Reading an antibody interface with YncA

The target is YncA, an L-amino acid N-acyltransferase from Bacillaceae. The site spans helices bearing aromatic and basic side chains, strands mixing hydrophobic and charged ones, and nearby loops. The binder is an antibody Fv, numbered sequentially along each chain. All structures and binding changes here are a computer model's predictions, not observations.

Target: MYCRRAVKEDIEEIQDIAIQSWHDTYEGLIPRDVQDAFLNKAYSKERLEQRINKANMFVCEKAGHMIGFAGFFYETPTHAEVSAIYVLPGAQREGVGSALMRHLWAHMQNVENLYVDIESGNEKAENFYQSLGFKQEQEFEEVFEGFTLQTKRFRLQAK

Starting antibody: VH: DVKLVESGGGLVKLGGSLKLSCAASGFTFYILYESWVRQTPEKRLELVAVINDDGSEIYYPDTVKGRFTISRDNAQNTLYLQMSSLKSEDTALYYCARYNKLRFGYKSYWGQGTTLTVSS VL: DVVMTQTPLSLPVSLGDQASISCRSSQSLLDEYGWVSLHWYLQKPGQSPKLLIYKVSNRASGVPDRFSGSGSGTDFTLKISRVEAEDLGVYFCSQTYAQPITFGGGTKLEIK

The two are predicted to dock like this:
Amino acid sequence: MYCRRAVKEDIEEIQDIAIQSWHDTYEGLIPRDVQDAFLNKAYSKERLEQRINKANMFVCEKAGHMIGFAGFFYETPTHAEVSAIYVLPGAQREGVGSALMRHLWAHMQNVENLYVDIESGNEKAENFYQSLGFKQEQEFEEVFEGFTLQTKRFRLQAK
Amino acid sequence: DVKLVESGGGLVKLGGSLKLSCAASGFTFYILYESWVRQTPEKRLELVAVINDDGSEIYYPDTVKGRFTISRDNAQNTLYLQMSSLKSEDTALYYCARYNKLRFGYKSYWGQGTTLTVSS
Amino acid sequence: DVVMTQTPLSLPVSLGDQASISCRSSQSLLDEYGWVSLHWYLQKPGQSPKLLIYKVSNRASGVPDRFSGSGSGTDFTLKISRVEAEDLGVYFCSQTYAQPITFGGGTKLEIK
Repeated sequence: MYCRRAVKEDIEEIQDIAIQSWHDTYEGLIPRDVQDAFLNKAYSKERLEQRINKANMFVCEKAGHMIGFAGFFYETPTHAEVSAIYVLPGAQREGVGSALMRHLWAHMQNVENLYVDIESGNEKAENFYQSLGFKQEQEFEEVFEGFTLQTKRFRLQAK
Repeated sequence: DVKLVESGGGLVKLGGSLKLSCAASGFTFYILYESWVRQTPEKRLELVAVINDDGSEIYYPDTVKGRFTISRDNAQNTLYLQMSSLKSEDTALYYCARYNKLRFGYKSYWGQGTTLTVSS
Repeated sequence: DVVMTQTPLSLPVSLGDQASISCRSSQSLLDEYGWVSLHWYLQKPGQSPKLLIYKVSNRASGVPDRFSGSGSGTDFTLKISRVEAEDLGVYFCSQTYAQPITFGGGTKLEIK
């Protein structure tokens, strides 16, 4: 298993992973048309090119095949956010997410607090981040495409 | 109903000091940023200070850095702006504003403002 | 700092006209979630600014559908399909992508 910086040639595989992961994860939590509206907007070729150019997006490969991707950004010099960790539904789930998270963490500097936002009801994601030491900080509503999401914000405090 | 109420404005001489307060009520939901935004006599809006939810991160633009201090009292739900070494260009209507930079959404809330006039 | 440039500075209209206001940013406002952090405010006389449109094209709660926002790259537009008396005031664009948050210079929508 090998993690590396994303490049623009990865875009179609990243799109495919995002689509499969969203459809698998959010069925029953977010209407399919809302999911597809998000994916079409945020994971378009043009937007992914711009996000990859910022150099905070990473992919994970196994046996020459991409099985996951992740990204982060700084909100302030000492606060970072995980923008995405997505793994193919059929991949080794116990190892890939953790490898991506370790890779993101290794590329962060001076981070005192790391945050991630998770839709309420996504128990697999909640359990994953809690196992890494994240604790729920807040719960709030967000509106997207007329659909109200219940969002939990989790925080990992650096030692 | 959410409310932000600024107070403490007034007339101050060049080089003087003044402290503004902003009392918040009705916020039962998460707010990441609390800020002071001023509107000049020419109607331009500019951020003068921002502080995050636990007070660990603060930002000042260069125009006020070293002269203004933002602080918060979470127990009283009050935001402050301590201003010193006041200049004529600090004359403005000062708004307290709260905003969230959410993944999918954005919300902002503004008070009515309190006026600072710096006289020569 | 991200510079926000609005045009026109003054926009005289007759009631019922279509109005269009432009905003240009000095850099991309695309965030890492894939959204563009460009917002529009309306400040009516004697009032504080109120959020009108967020993230380019999303109307804030209670905003009528005659208001629409669009844009790509660094160029953004607010349109009012049929101006009503309550729409008069000063419009500001704002970016929240980078600190400090910055505002356009304003566009005064007023009666001819």

Each round alters the reference, the best design so far, which is initially the starting antibody.

Q: Heavy-chain Phe104, in CDR-H3, packs against target Phe38, Glu142, Phe144 and Leu149. Light-chain Tyr33, in CDR-L1, contacts target Phe73 and Ser83 and hydrogen-bonds to Glu81. With heavy-chain F104G and light-chain Y33V, is predicted binding tighter than the reference's?

A: No, far weaker, and the model cannot place the antibody reliably. Removing two rings probably leaves hydrophobic surface uncovered, though either substitution could dominate.

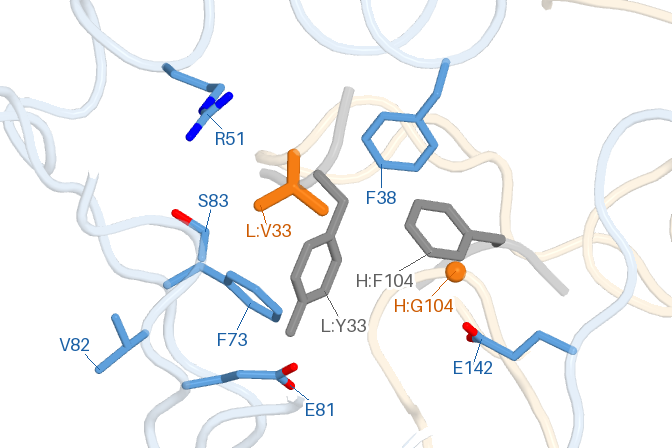
Heavy-chain F104G and light-chain Y33V near target Phe38, Phe73 and Glu142, with old side chains gray, new ones orange and target residues blue. Here and below, any dashes link polar atoms that lie close in one sampled model; some don't hold up in repeat predictions, and the text doesn't count them.

Q: Light-chain Leu30 lies against target Arg47 and Gln50, its backbone bonded to Lys54. How does light-chain L30I, together with Y33N at the tyrosine beside target Phe73, change affinity?

A: It probably lowers it. No dependable pose emerges. Asparagine may be too short and polar to cover Phe73, but isoleucine's branching could matter too.

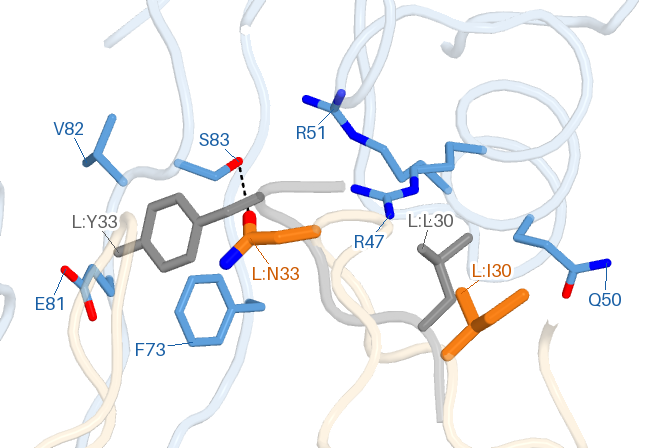
Light-chain L30I and Y33N near target Arg47, Gln50 and Phe73.

Q: Heavy-chain Lys101 forms a salt bridge with target Glu75, and light-chain Trp35 rests on target Phe38, Lys41 and Phe144. Which way does predicted affinity move with heavy-chain K101N and light-chain W35Y?

A: Sharply downward, with the pose uncertain. Neutral asparagine cannot keep the salt bridge, a plausible cost that cannot be separated from the ring change.

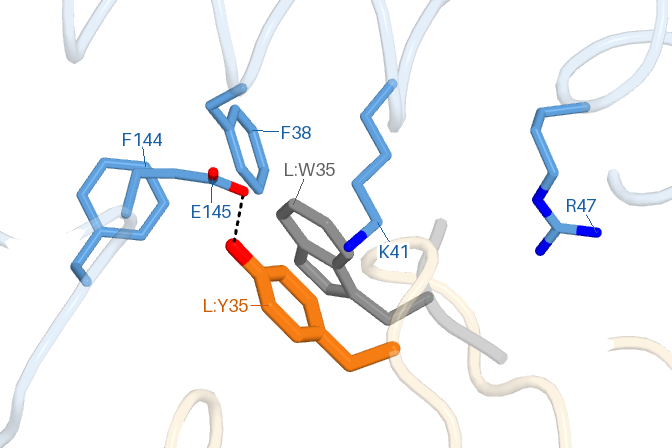
Light-chain W35Y near target Phe38, Lys41 and Phe144.

Q: Light-chain Tyr33 and Trp35 both meet target phenylalanines. Do light-chain Y33K and W35Y do anything to binding?

A: Yes, they are predicted to weaken it. Lys33 stays on target Phe73 and pairs with Glu81 and Asp117, while Tyr35 keeps Phe38 and Phe144 but loses Lys41. Heavy-chain Arg103 also stops packing on target Asp117. The new salt bridges apparently cannot repay the lost packing.

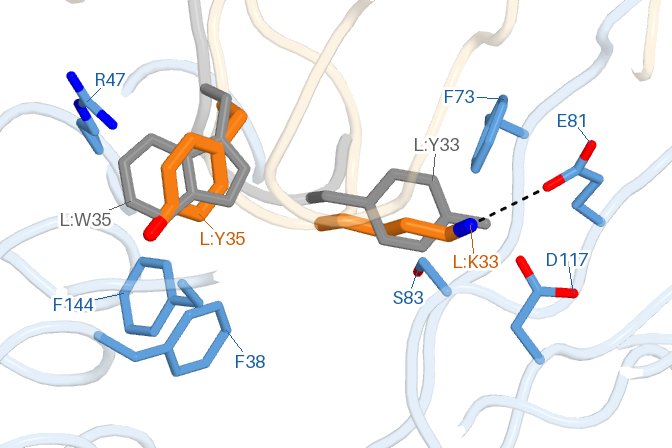
Light-chain Y33K and W35Y near target Phe38, Phe73, Glu81 and Asp117.

Q: Heavy-chain Gly105 only grazes target Glu142. Would G105T be a gain or a loss for predicted binding?

A: Neither, so it is not kept. Threonine packs against target Glu142 and Val143, while heavy-chain Asp54 loses its salt bridge to target Arg155. The two effects may cancel.

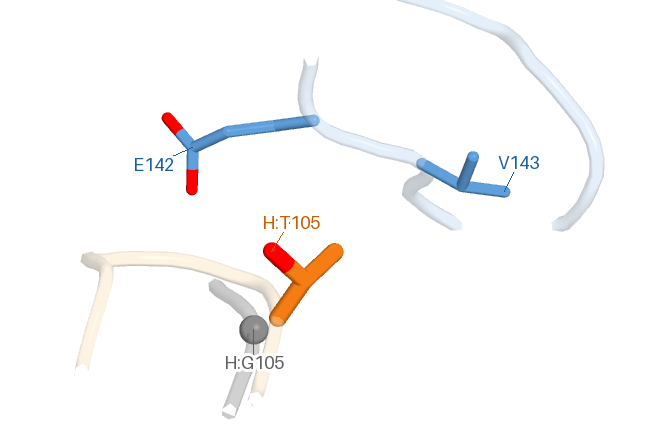
Heavy-chain G105T beside target Glu142 and Val143.

Q: Heavy-chain Tyr33 hydrogen-bonds to target Glu75, and heavy-chain Phe104 occupies the patch around target Phe38. How is predicted binding affected by heavy-chain Y33A and F104M?

A: Very negatively, and no trustworthy pose results. Alanine cannot make that side-chain bond, and flexible methionine may fill the patch less well than a ring.

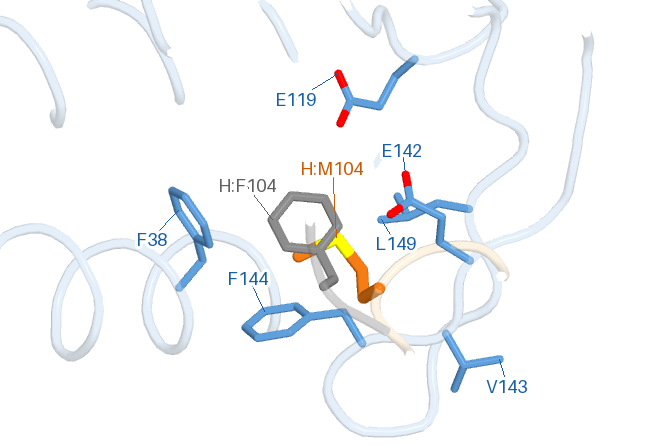
Heavy-chain F104M, laid onto the earlier pose, near target Phe38, Phe144 and Leu149.

Q: Heavy-chain Asn52, in CDR-H2, has no lasting target contact. Does the N52L variant bind more tightly than the reference?

A: Yes, the model predicts so, and it becomes the reference. Leucine brushes target Glu75, Thr76 and His79, while heavy-chain Asp54 loses target Arg155 and heavy-chain Glu57 leaves His79. Leucine may be easier to bury than an unpaired amide, but such light contacts explain little.

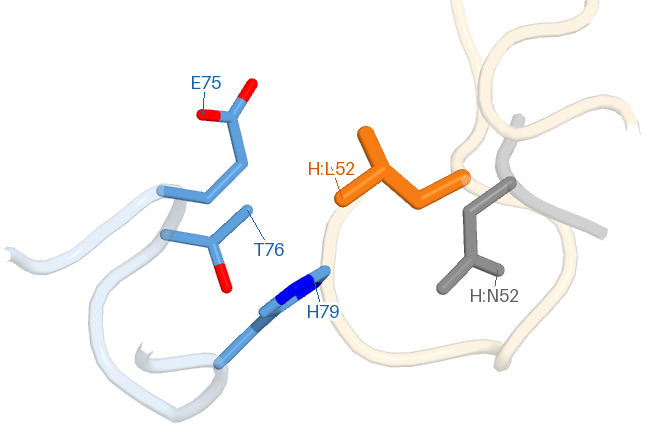
Heavy-chain N52L near target Glu75, Thr76 and His79.

Q: Heavy-chain Ser56 hydrogen-bonds to target Thr76. How does S56E change affinity?

A: It probably lowers it. Glutamate gives up that bond and only skims target Asn113 and Arg155, so it seems to add charge without a firm partner.

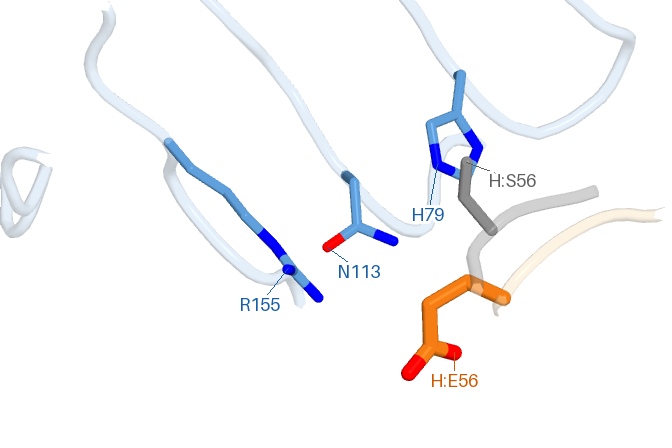
Heavy-chain S56E near target His79, Asn113 and Arg155, with the old binder laid onto the new pose.

Q: Heavy-chain Phe29, in CDR-H1, lightly meets target Gln138 and Phe140, while heavy-chain Phe104 still covers its hydrophobic patch. Where does predicted affinity go with heavy-chain F29N and F104S?

A: Steeply downward, without a settled pose. Small polar serine likely suits the patch poorly, and losing Phe29 may also unsettle its loop.

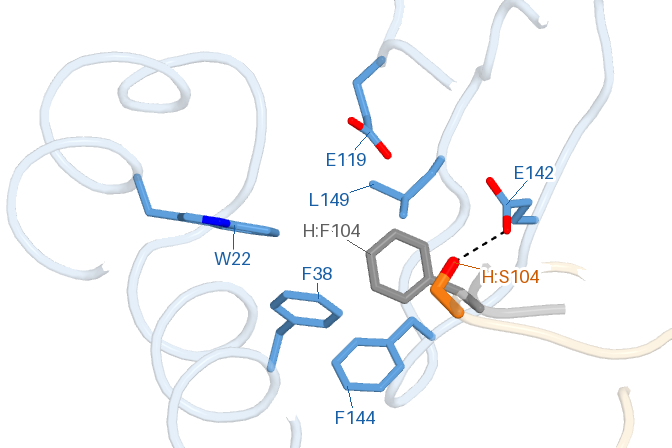
Heavy-chain F104S near target Phe38, Phe144 and Leu149.

Q: Light-chain Tyr33 now packs against target Phe73 and Ser83, and heavy-chain Phe104 retains its packing and backbone bond to target Glu142. Do heavy-chain F104M and light-chain Y33E alter binding?

A: Yes, they are expected to weaken it. Met104 reaches target Trp22, Phe38 and Leu149 but loses Phe144 and Glu142. Glu33 keeps both neighbours and hydrogen-bonds to Ser83, while light-chain backbone bonds to target Arg51 and Lys54 disappear. Rings seem preferable, though neither position is tested alone.

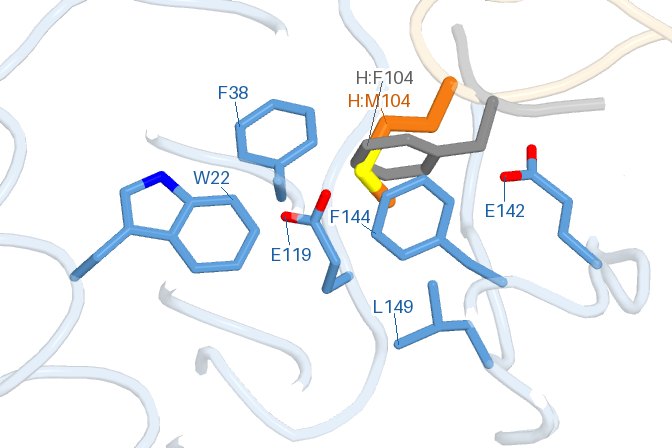
Heavy-chain F104M near target Trp22, Phe38 and Leu149.

Q: Heavy-chain Asp54 now hydrogen-bonds to target His79 and Tyr115. Would D54E be a predicted gain or loss?

A: A loss. Glutamate holds no steady contact, and light-chain Leu30 loses its backbone bond to target Lys54. The charge is unchanged, so the extra methylene probably misplaces the carboxylate.

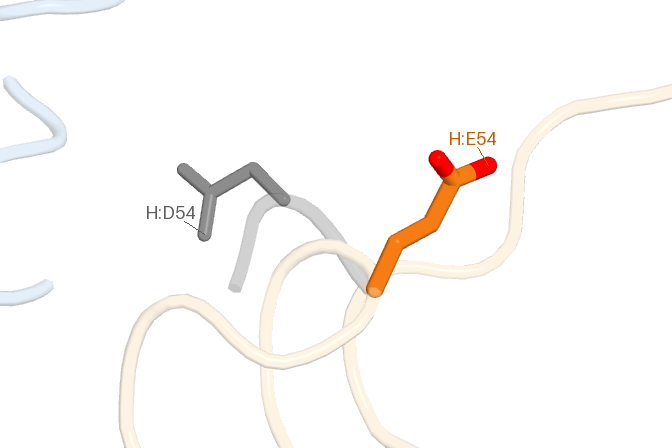
Heavy-chain D54E, with the old binder laid onto the new pose and no target residue near enough to draw.

Q: Light-chain Asp31 just reaches target Arg51 and Lys54. How is predicted binding affected by D31N?

A: Negatively. Asparagine makes no lasting contact, and light-chain Leu30 loses target Gln50 and Lys54, although heavy-chain Glu57 gains a bond to target Thr76. Even a loosely placed negative charge may help beside this basic helix.

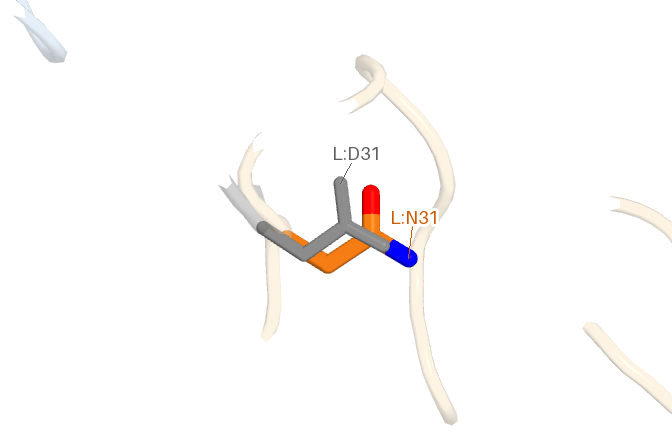
Light-chain D31N, with no target residue near enough to draw.

Q: Heavy-chain Arg103 packs on target Asp117, bonds to its backbone and forms a salt bridge with Glu119. Is the R103I variant predicted to bind more tightly than the reference?

A: No, much less tightly, and its placement is unresolved. Isoleucine offers these acidic residues neither charge nor side-chain hydrogen bonds, which likely explains this single substitution's cost.

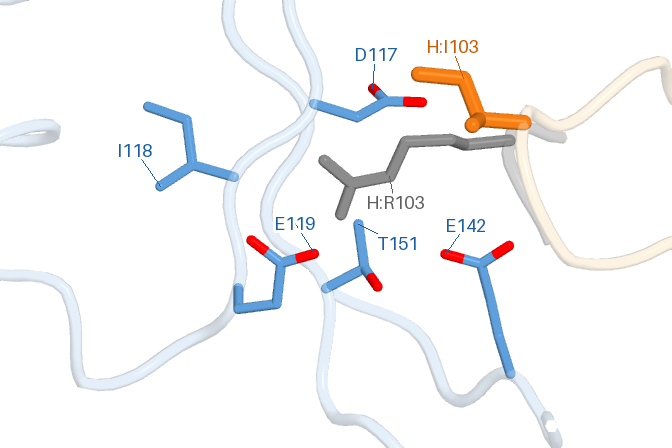
Heavy-chain R103I, laid onto the earlier pose, near target Asp117, Glu119 and Glu142.

Q: Heavy-chain Gly105 skims target Glu142, and light-chain Trp35 lies on target Phe38, Lys41 and Phe144. How do heavy-chain G105T and light-chain W35F change affinity?

A: They probably raise it greatly, and both join the reference. Thr105 packs on Glu142 and bonds to it through the backbone, while Phe35 keeps all three partners. The pose shifts: heavy-chain Tyr33 and Glu57 make new contacts with target Thr76, heavy-chain Asp54 bonds to target Asn113, and light-chain Leu30 loses contacts. A compact ring without tyrosine's hydroxyl may seat better. G105T alone was neutral, but that was before N52L, so the credit stays shared.

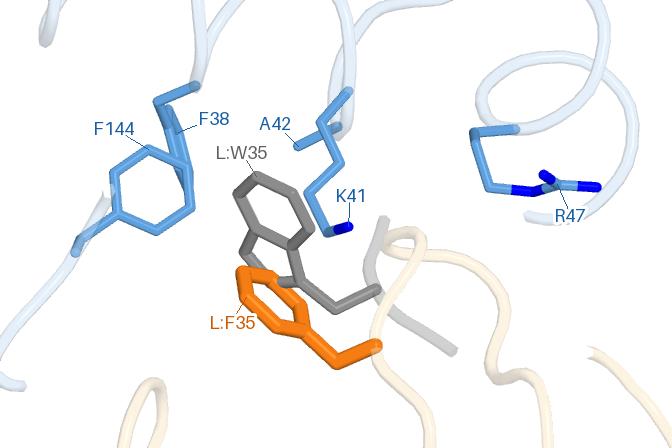
Light-chain W35F near target Phe38, Lys41 and Phe144.

Q: Heavy-chain Asp54 bonds to target His79 and Asn113, close to acidic Glu112, and heavy-chain Ser56 grazes target Thr78, His79 and Glu112. Which way does predicted affinity move with heavy-chain D54E and S56E?

A: Far downward. The pose shifts, leaving Glu54 near like-charged target Glu137 and Glu56 without a steady partner. Heavy-chain Tyr30 and Tyr33 lose packing, though heavy-chain Arg103 gains a salt bridge to target Glu142. Both substitutions also hurt alone, suggesting that long acidic side chains fit poorly here.

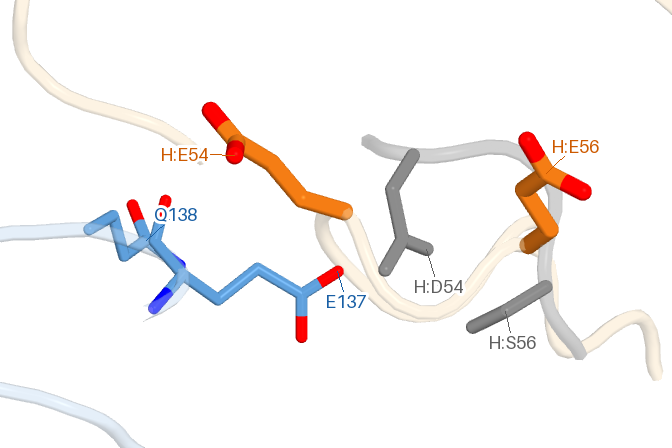
Heavy-chain D54E and S56E near target Glu137 and Gln138, with the old binder laid onto the new pose.

The best design overall carries heavy-chain N52L and G105T with light-chain W35F. It is predicted to bind far better than the start, with a confidently modelled interface.

Final antibody: VH: DVKLVESGGGLVKLGGSLKLSCAASGFTFYILYESWVRQTPEKRLELVAVILDDGSEIYYPDTVKGRFTISRDNAQNTLYLQMSSLKSEDTALYYCARYNKLRFTYKSYWGQGTTLTVSS VL: DVVMTQTPLSLPVSLGDQASISCRSSQSLLDEYGFVSLHWYLQKPGQSPKLLIYKVSNRASGVPDRFSGSGSGTDFTLKISRVEAEDLGVYFCSQTYAQPITFGGGTKLEIK

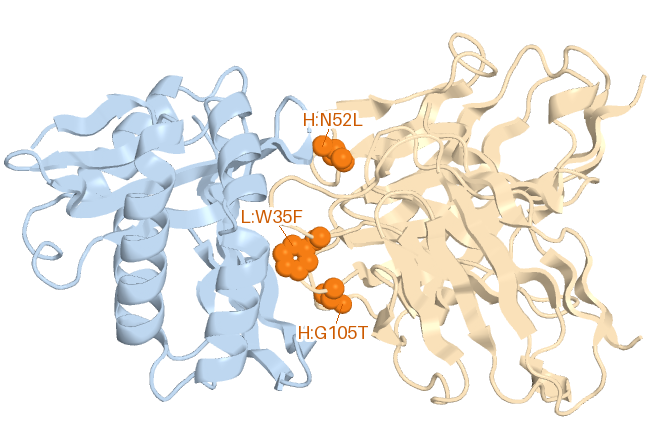
The final complex, with the target pale blue, the binder pale orange and side chains that differ from the start as orange spheres.

So what does this target want? The predictions favor phenylalanines at heavy-chain 104 and light-chain 35 against target Phe38 and Phe144, and light-chain Tyr33 against target Phe73, though all this evidence comes from paired substitutions. Heavy-chain Leu52 suits target Thr76 and His79, and heavy-chain Thr105 lies along target Glu142.

They also favor complementary polar groups: heavy-chain Lys101 and Tyr33 at target Glu75, a short aspartate at heavy-chain 54, and light-chain Asp31 and Glu32 by target Arg51 and Lys54. Arginine is preferred to isoleucine at heavy-chain 103, although it holds no steady contact in the final pose. The predictions argue against replacing the central rings with non-aromatic side chains, removing charges that face opposite ones, and putting glutamate at heavy-chain 54 or 56.